Target, a SnoaL-like domain-containing protein: MREKDLDKWVGRYRRAWETNDPKDIAALWTEDAVFYRRPDEEPVHGRDEIVRAWLEVADAAGETTFEYEVLGFGDGVGFVRGWTTYLTNPPTEFSNLWVVRLDRSGRAHEFTEWWMQAP

Starting design, a 66-residue minibinder: SDDEAAFRELNRLRREGDIERIRALLEQMRRRYGDPDDDISRYYIPSKGGPPVPYTYRDLLAKFLR

The two are predicted to dock like this:
């Protein structure tokens, strides 16, 4: 498992974010994947539930921008620094840290997000 | 919250293409706050992996009825 596999996974995440196609979303996750919207919250458990939760808060194409940098990857665990903008009036900006655990197939079995927003 | 539930329903209705029910639900959300100014009011809506995002009513109209 290489750093390029994490970069590919993030690219597929960005595509799913734009399309909101259930098949694109599902392809990111193992069947029993766990999605932590925040580290201290009850996770969304399972691929089917992740697809449903994603669609409940889906963004339209062009509604957001996302820039990222892979900070590191080892033993199937990757770290992604992100910057997200929602094109509200005024724009809403925040930063992200993603901790992603990939399996050998390149699908995530765990995903945890931290976010921070300047005052 | 009631706004979070309404937002999730709006997304479902958008996937179904039900413009009339979208319009009705947006109007209901607006009335909840006494019909505030479209550019001043803020509706704090769950984001897909960040903080709640403050939408004006005009932002909601653009998001769901464009």
């Amino acid at each position: 498992m290489r750093e390029k596999d994490l970069d590919k996974w993030v690219g597929r995440y960005r595509r799913a974010w734009e399309t909101n196609d259930p098949k694109d979303i599902a392809a990111l996750w193992t069947e029993d994947a766990v999605f932590y919207r925040r580290p201290d919250e009850e996770p969304v458990h399972g691929r089917d539930e992740i697809v449903r939760a994603w669609l409940e808060v889906a963004d339209a194409a062009g509604e957001t921008t996302f820039e990222y940098e892979v900070l590191g990857f080892g033993d199937g665990v990757g770290f992604v620094r992100g910057w997200t903008t929602y094109l509200t009036n005024p724009p809403t900006e925040f930063s992200n840290l993603w901790v992603v655990r990939l399996d050998r197939s390149g699908r995530a079995h765990e995903f945890t997000e931290w976010w921070m927003q300047a005052p | 919250s009631d706004d979070e539930a309404a937002f999730r329903e709006l997304n479902r209705l958008r996937r179904e293409g039900d413009i009339e029910r979208i319009r009705a639900l947006l109007e209901q959300m607006r009335r909840r706050y006494g019909d505030p100014d479209d550019d001043i009011s803020r509706y704090y809506i769950p984001s897909k992996g960040g903080p709640p995002v403050p939408y004006t009513y005009r932002d909601l109209l653009a998001k769901f009825l464009r």

The site includes an aromatic pocket (target Y13, W17, F35, W54 and F111, alongside the acidic E113) and a strand surface (target Y86, T92, F94 and W115). It also takes in an acidic helix-and-loop stretch (target L55 to E63) and another loop (target L87 to P90). Below, residues or runs of residues marked "target" belong to the target, and all others to the binder. All structures and outcomes here are model predictions, and none comes from an experiment.

## Variant 1

Q: R15, in the first helix, rests on target L55 and hydrogen-bonds to its backbone. Loop residue G49 only grazes the site. How does R15->W/G49->H compare with the start?

A: It ranks about the same and is set aside. H49 enters the aromatic pocket, hydrogen-bonding to target Y13 and E113. W15 touches target N20 and L55 but loses the backbone bond, so a gain at one position may offset a loss at the other.

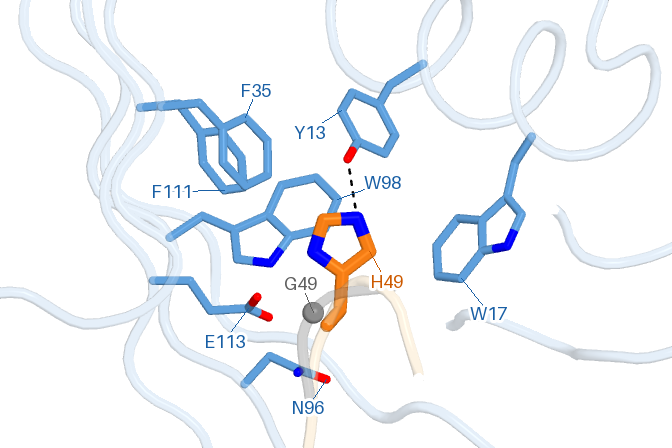
G49->H, with the old residue in gray, the new in orange, and target residues including Y13, W17 and E113 in blue. Dashes in these pictures mark polar contacts in a single prediction; the description keeps to bonds found in a majority of the models.

## Variant 2

Q: G49 makes little contact, while P51, on the second strand, lies against target F94, W115 and Q117. What does G49->H/P51->Q do?

A: This pair ranks higher and becomes the running best. H49 settles against target W17, F35 and E113 and hydrogen-bonds to target Y13. Q51 keeps the aromatic contacts and adds hydrogen bonds to target Y86 and N96. Both plausibly suit a pocket that mixes rings with polar groups, though their contributions cannot be separated.

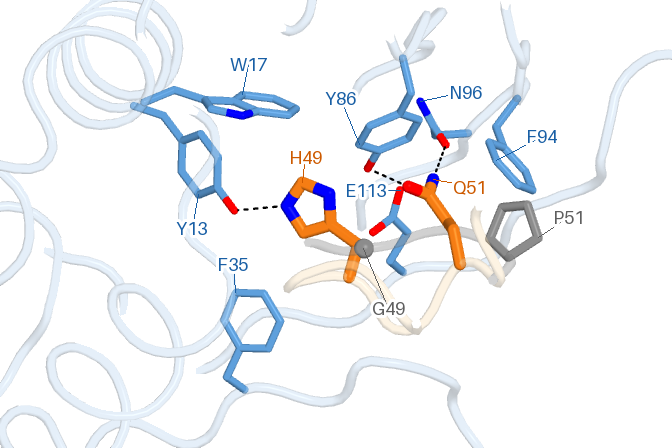
G49->H/P51->Q among target Y13, W17, F35, Y86, F94, N96 and E113.

## Variant 3

Q: Among the loop residues, R42 hydrogen-bonds to the backbone of target N89, and R66 brushes target L87. K48 lies against target W17 and W54 and forms a salt bridge with target D59. How does R42->E/K48->D/R66->F fare?

A: It ranks far lower than the running best. E42 and F66 make no lasting contact. D48 hydrogen-bonds to target W17 and Y86 but puts a negative charge beside target D59. Turning attraction into repulsion is a likely part of the cost.

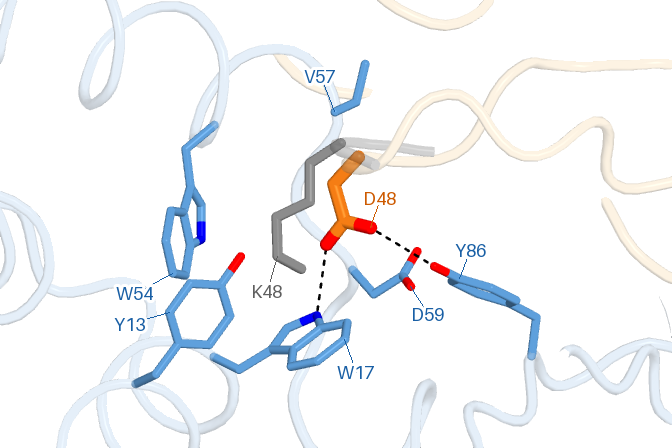
K48->D with target W17, W54, D59 and Y86.

## Variant 4

Q: S47, on the first strand, hydrogen-bonds to target Y86, and Q51 bonds to target Y86 and N96. Where does S47->A/Q51->A rank?

A: Far lower. The alanines still touch the target's aromatic rings, but their side chains cannot hydrogen-bond, and H49 loses its hold on target Y13 and W17. The polar residues flanking the loop may help seat it in the pocket.

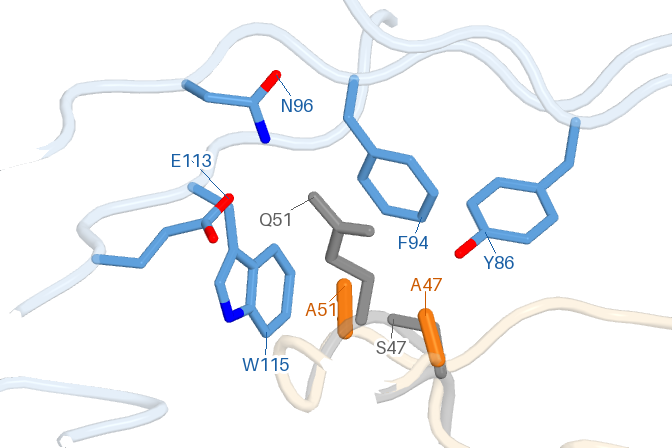
S47->A/Q51->A with target Y86, F94, N96, E113 and W115.

## Variant 5

Q: In the first helix, F7 touches target V57 and R8 touches target E56. S47 hydrogen-bonds to target Y86. What follows from F7->Y/R8->K/S47->N?

A: The variant ranks higher, and all three mutations carry forward. Y7 and N47 preserve the old contacts, while K8 forms a salt bridge with target E56 and reaches target V57. Elsewhere, Q51 bonds to target E113 and lets go of target Y86, and Y55 bonds to target E63 as R14 loses its links to target A58 and E63. Better pairing with the target's acids may explain the gain, but no single mutation can be credited.

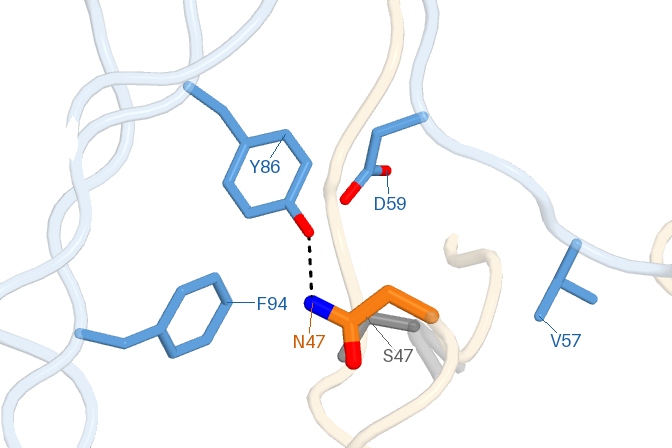
S47->N with target V57, D59, Y86 and F94.

## Variant 6

Q: Y7 leans on target V57, and V53, on the second strand, sits against target Y86 and F94. How does Y7->I/V53->D compare?

A: It ranks far lower. No reliable placement on the target emerges, so there are no new contacts to read. One possibility is that aspartate pays heavily for shedding water against aromatic rings.

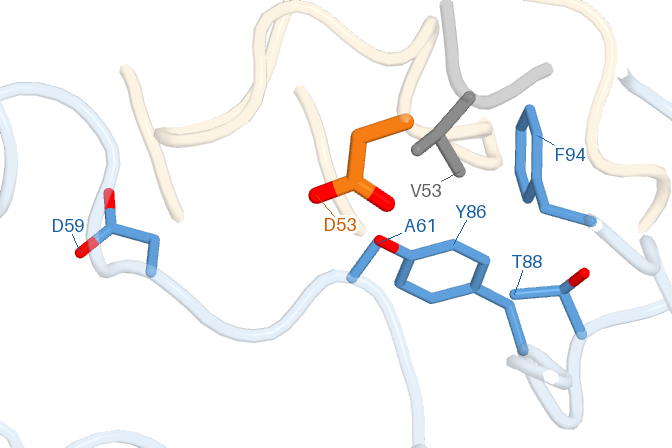
V53->D with target D59, Y86, T88 and F94.

## Variant 7

Q: K48 touches target W17 and W54, pairs with target D59, and bonds through its own backbone to target R37. What happens with K48->P?

A: This mutation alone ranks far lower. P48 touches target W54, V57 and A58, but the salt bridge, the backbone bond and the contact with target W17 disappear. Proline lacks lysine's reach and charge, and its ring may also distort the loop.

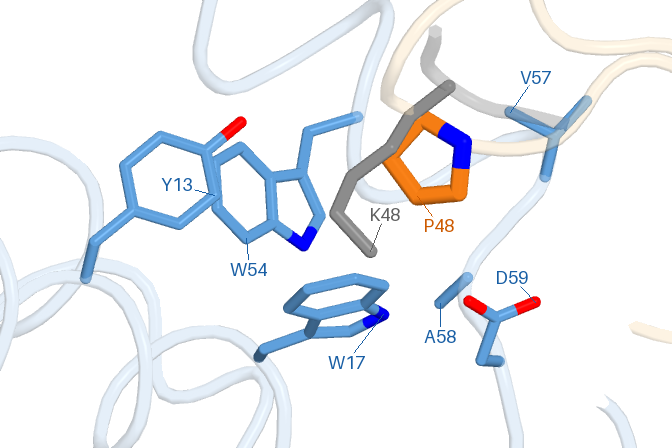
K48->P with target W17, W54, V57, A58 and D59.

## Variant 8

Q: I45, on the first strand, has no persistent contact with the target. How does I45->L fare?

A: It ranks higher and becomes the running best. L45 also stays off the target, and the only addition is R14 touching target A60. The contacts do not really explain the gain, which might come from packing within the binder.

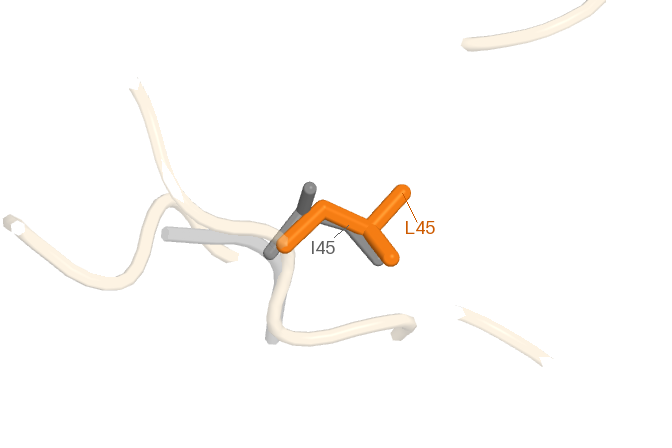
I45->L, with no target residue near enough to draw.

## Variant 9

Q: R15 bonds to the backbone of target L55, H49 occupies the pocket and bonds to target Y13, and loop residue T56 skims target N89. What does R15->W/H49->K/T56->E do?

A: The design ranks far lower, and its position on the target is uncertain. Since W15 appears in variant 1 without such a drop, suspicion leans toward the other mutations. A flexible, charged lysine may be a poor substitute for a flat ring among aromatics.

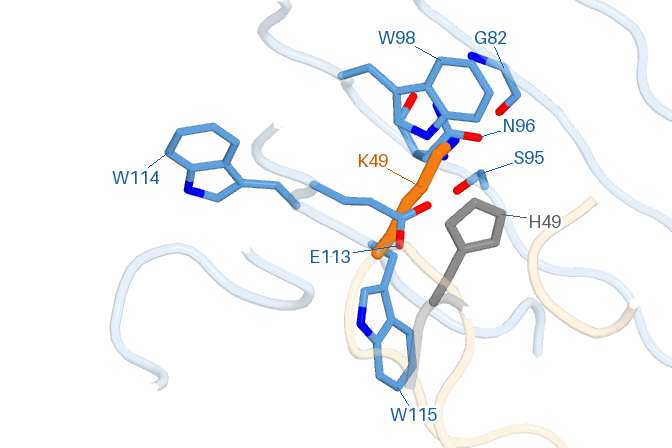
H49->K laid onto the earlier design's pose, with target N96, W98, E113 and W115.

## Variant 10

Q: Y7 touches target V57, and R15 holds target L55. Q51 lies on target F94 and W115 and hydrogen-bonds to target E113. Where does Y7->F/R15->D/Q51->E land?

A: It ranks far lower. F7 keeps its contact, but D15 disengages. E51 gains a salt bridge with target R38 and gives up the bond to target E113, while H49 loses its bond to target Y13. The added negative charges probably sit poorly near target E56 and E113.

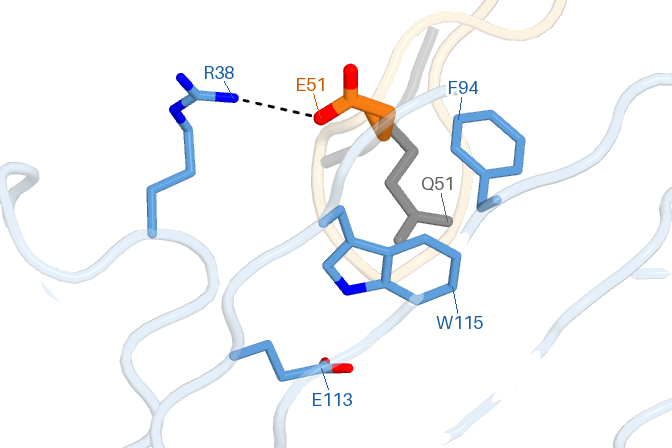
Q51->E with target R38, F94, E113 and W115.

## Variant 11

Q: N11, in the first helix, touches target E56 and V57 and bonds to the former's backbone. H49 nestles among target Y13, W17, F35, F111 and E113. How does N11->A/H49->G compare?

A: The pair ranks lower. Both smaller residues only graze the target, and the bonds from K48 to target R37 and from Q51 to target E113 go too. An emptied pocket and a looser helix could each contribute.

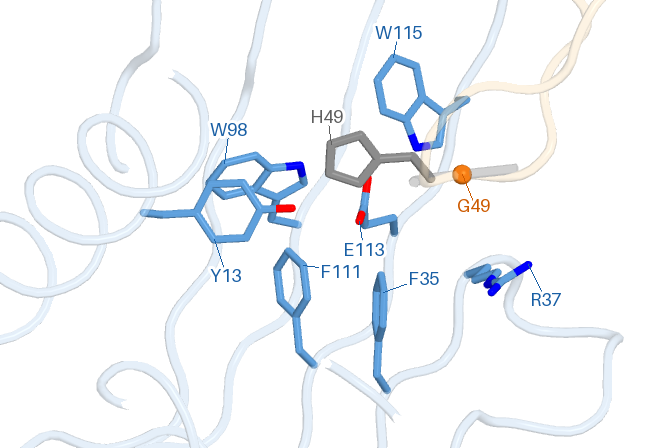
H49->G with target Y13, F35, R37, F111, E113 and W115.

## Variant 12

Q: R14, in the first helix, and K63, in the third, both touch target A60 and bond to the backbone of target A58. K63 also forms a salt bridge with target E63. What comes of R14->K/K63->A?

A: A far lower rank. Neither replacement keeps a stable contact, and Y55 parts from target E63. The binder appears to lose its grip on this target loop from several sides at once.

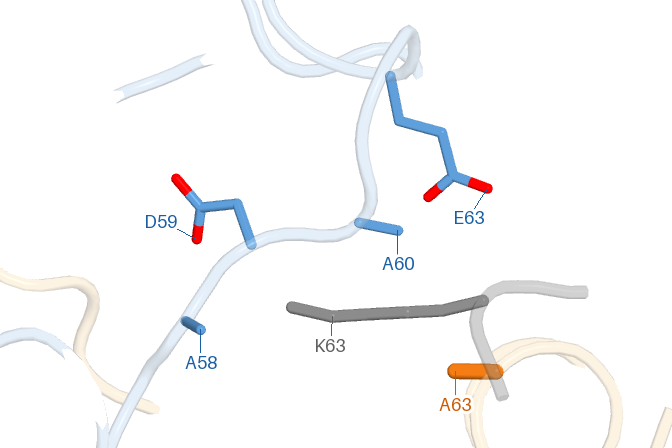
K63->A with target A58, D59, A60 and E63.

## Variant 13

Q: R42 reaches from its loop to hydrogen-bond with the backbone of target N89. How does R42->Q fare?

A: The rank is essentially unchanged, and R42 stays. Q42 makes no lasting contact, and binder D59 loses its bond to the side chain of target N89. These bonds seem dispensable, perhaps because water readily replaces them.

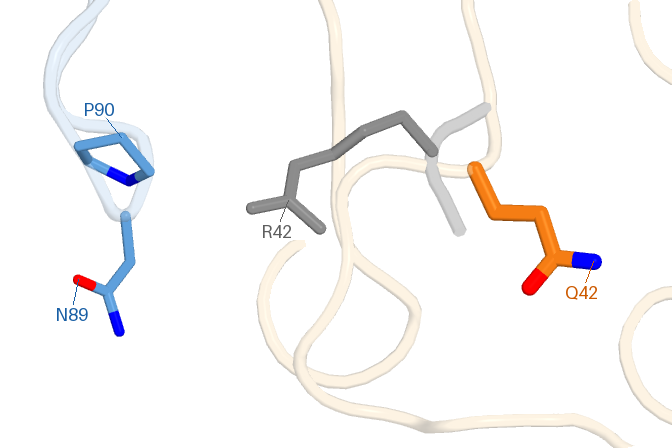
R42->Q with target N89 and P90.

## Variant 14

Q: N47 hydrogen-bonds to target Y86, and V53 fits against target Y86 and F94. What happens with N47->E/V53->W?

A: It ranks far lower, with no dependable arrangement of the complex. Tryptophan may be too bulky for valine's place, and glutamate may be repelled by nearby target D59. Neither idea is tested alone.

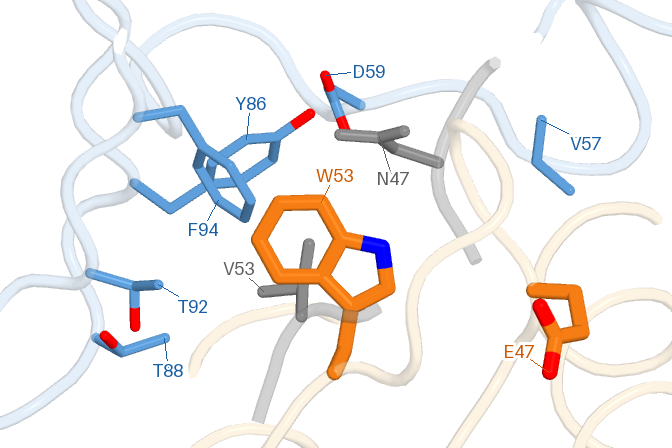
N47->E/V53->W with target D59, Y86, T88, T92 and F94.

## Variant 15

Q: Q51 lies on target F94 and W115 and bonds to target E113. Binder D59, in the third helix, touches target T88 and hydrogen-bonds to target N89. Where does Q51->K/D59->Q rank?

A: Lower than the running best. K51 keeps the aromatic contacts and forms a salt bridge with target E113. Q59 bonds to the backbone of target L87 in place of the old partners, and Y55 leaves target T88. Losses along that loop, or the cost of burying lysine's charge, may outweigh the new salt bridge.

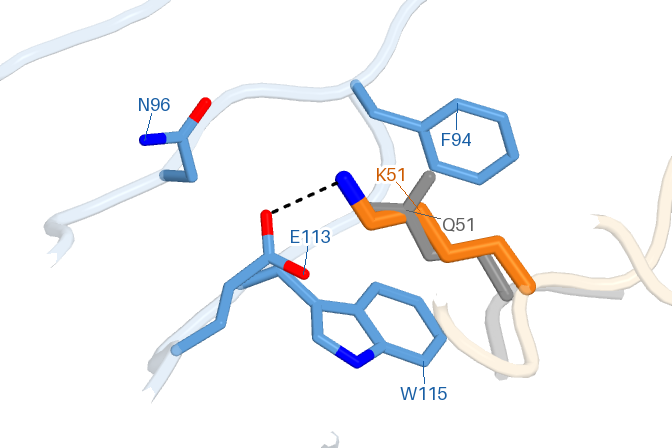
Q51->K with target F94, N96, E113 and W115.

## Variant 16

Q: K63 pairs with target E63, touches target A60 and bonds to the backbone of target A58. What does K63->R do?

A: The swap ranks lower. R63 keeps the salt bridge but loses target A58 and A60. Positive charge alone seems insufficient here, and lysine's compact tip probably fits this loop better than arginine's broad, flat one.

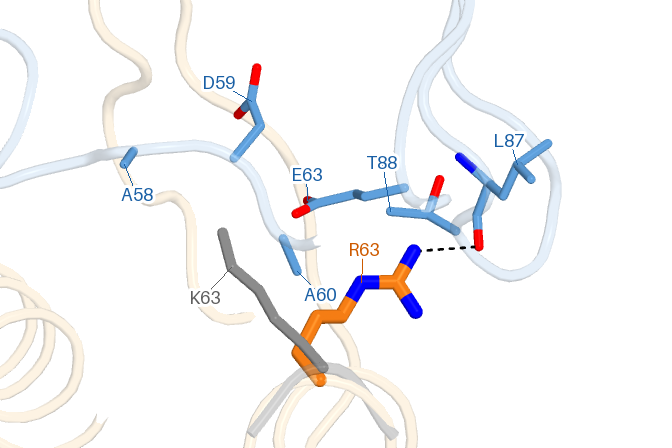
K63->R with target A58, D59, A60 and E63.

## Variant 17

Q: R15 holds target L55, and binder D59 engages target T88 and N89. K48 runs along target Y13, W17 and W54 and pairs with target D59. How does R15->E/K48->L/D59->L compare?

A: It ranks far lower. E15 loses contact, L48 retains target Y13 and W54 without the salt bridge, and L59 touches target T88 without bonding to target N89. Nonpolar contact apparently cannot make up for the combined polar losses.

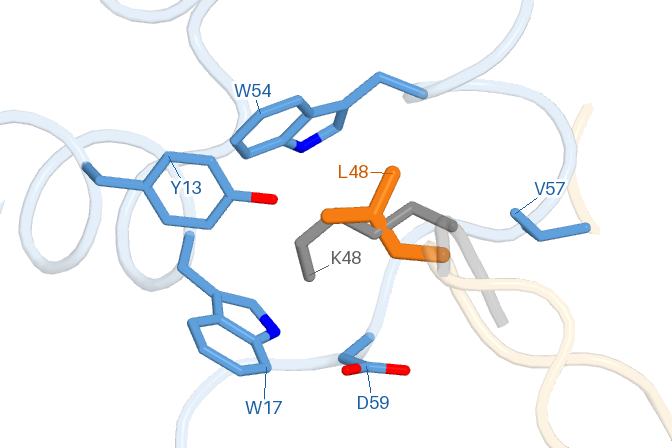
K48->L with target Y13, W17, W54, V57 and D59.

## Variant 18

Q: K8 forms a salt bridge with target E56, N11 bonds to that residue's backbone, and V53 touches target Y86 and F94. What follows from K8->R/N11->D/V53->A?

A: This variant ranks far lower. The binder shifts on the target: R8 and D11 make no stable contact, Y7 leaves target V57, and A53 keeps only target Y86. Aspartate cannot donate asparagine's hydrogen bond and may be repelled by target E56, which could help dislodge the helix.

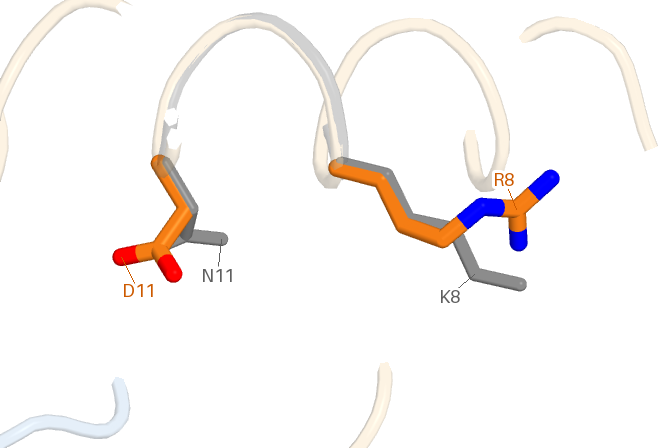
K8->R/N11->D, with the old binder laid onto the new pose and no target residue near enough to draw.

## Variant 19

Q: V53 rests against the rings of target Y86 and F94. How does V53->I fare?

A: It ranks about level with the running best, which keeps V53. I53 touches the same rings, though Q51 loses its bond to target E113. The position seems to accept a slightly larger branched side chain without benefit.

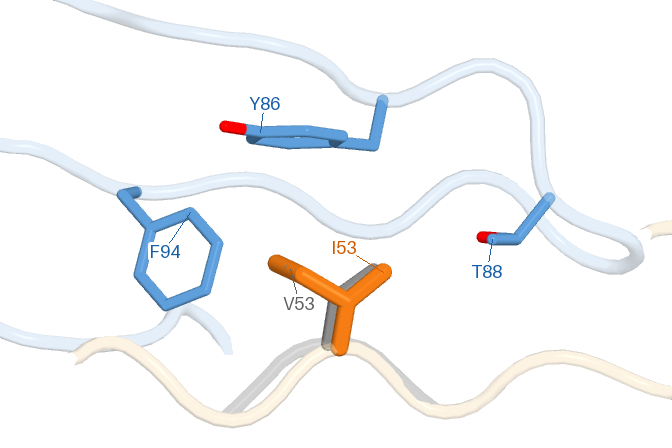
V53->I with target Y86, T88 and F94.

## What the predictions favor

The best design overall is variant 8, which carries F7->Y/R8->K/I45->L/S47->N/G49->H/P51->Q. It ranks far higher than the start, and its interface is predicted with confidence.

Final sequence: SDDEAAYKELNRLRREGDIERIRALLEQMRRRYGDPDDDISRYYLPNKHGQPVPYTYRDLLAKFLR

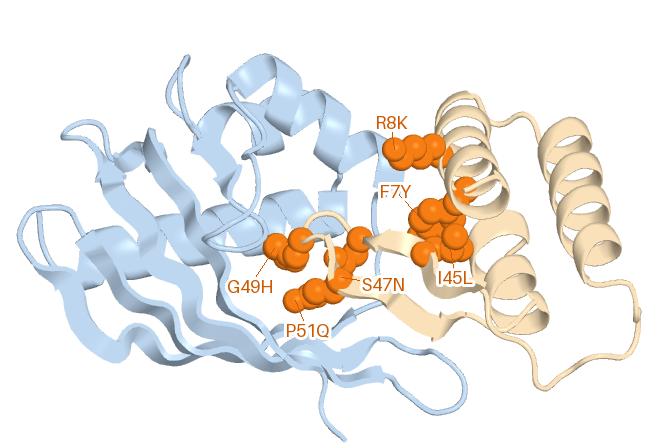
The final complex, with the target in pale blue, the binder in pale orange, and side chains that differ from the start as orange spheres.

At the pocket, the predictions favor side chains that combine packing with polar bonds. Lysine at 48 lies along aromatic rings and pairs with target D59, while histidine at 49 fills the pocket and bonds to target Y13. Neutral polar residues flank them, with N47 bonding to target Y86 and Q51 to target E113. Position 53 suits valine or isoleucine against target Y86 and F94, and leucine is preferred to isoleucine at 45, off the interface.

Along the target's acidic stretch, they favor positive charges and hydrogen-bond donors: K8, N11, R14 and R15 in the first helix, and lysine over arginine at 63. Y55 and binder D59 cover the loop around target T88, where the bond from R42 appears optional.

Much of this evidence comes from combined mutations. With that caution, the predictions argue against new acidic residues at 11, 15, 47, 48, 51 or 53, proline at 48, lysine at 49, a bulky ring at 53, and trimming the polar contact residues to alanine or glycine.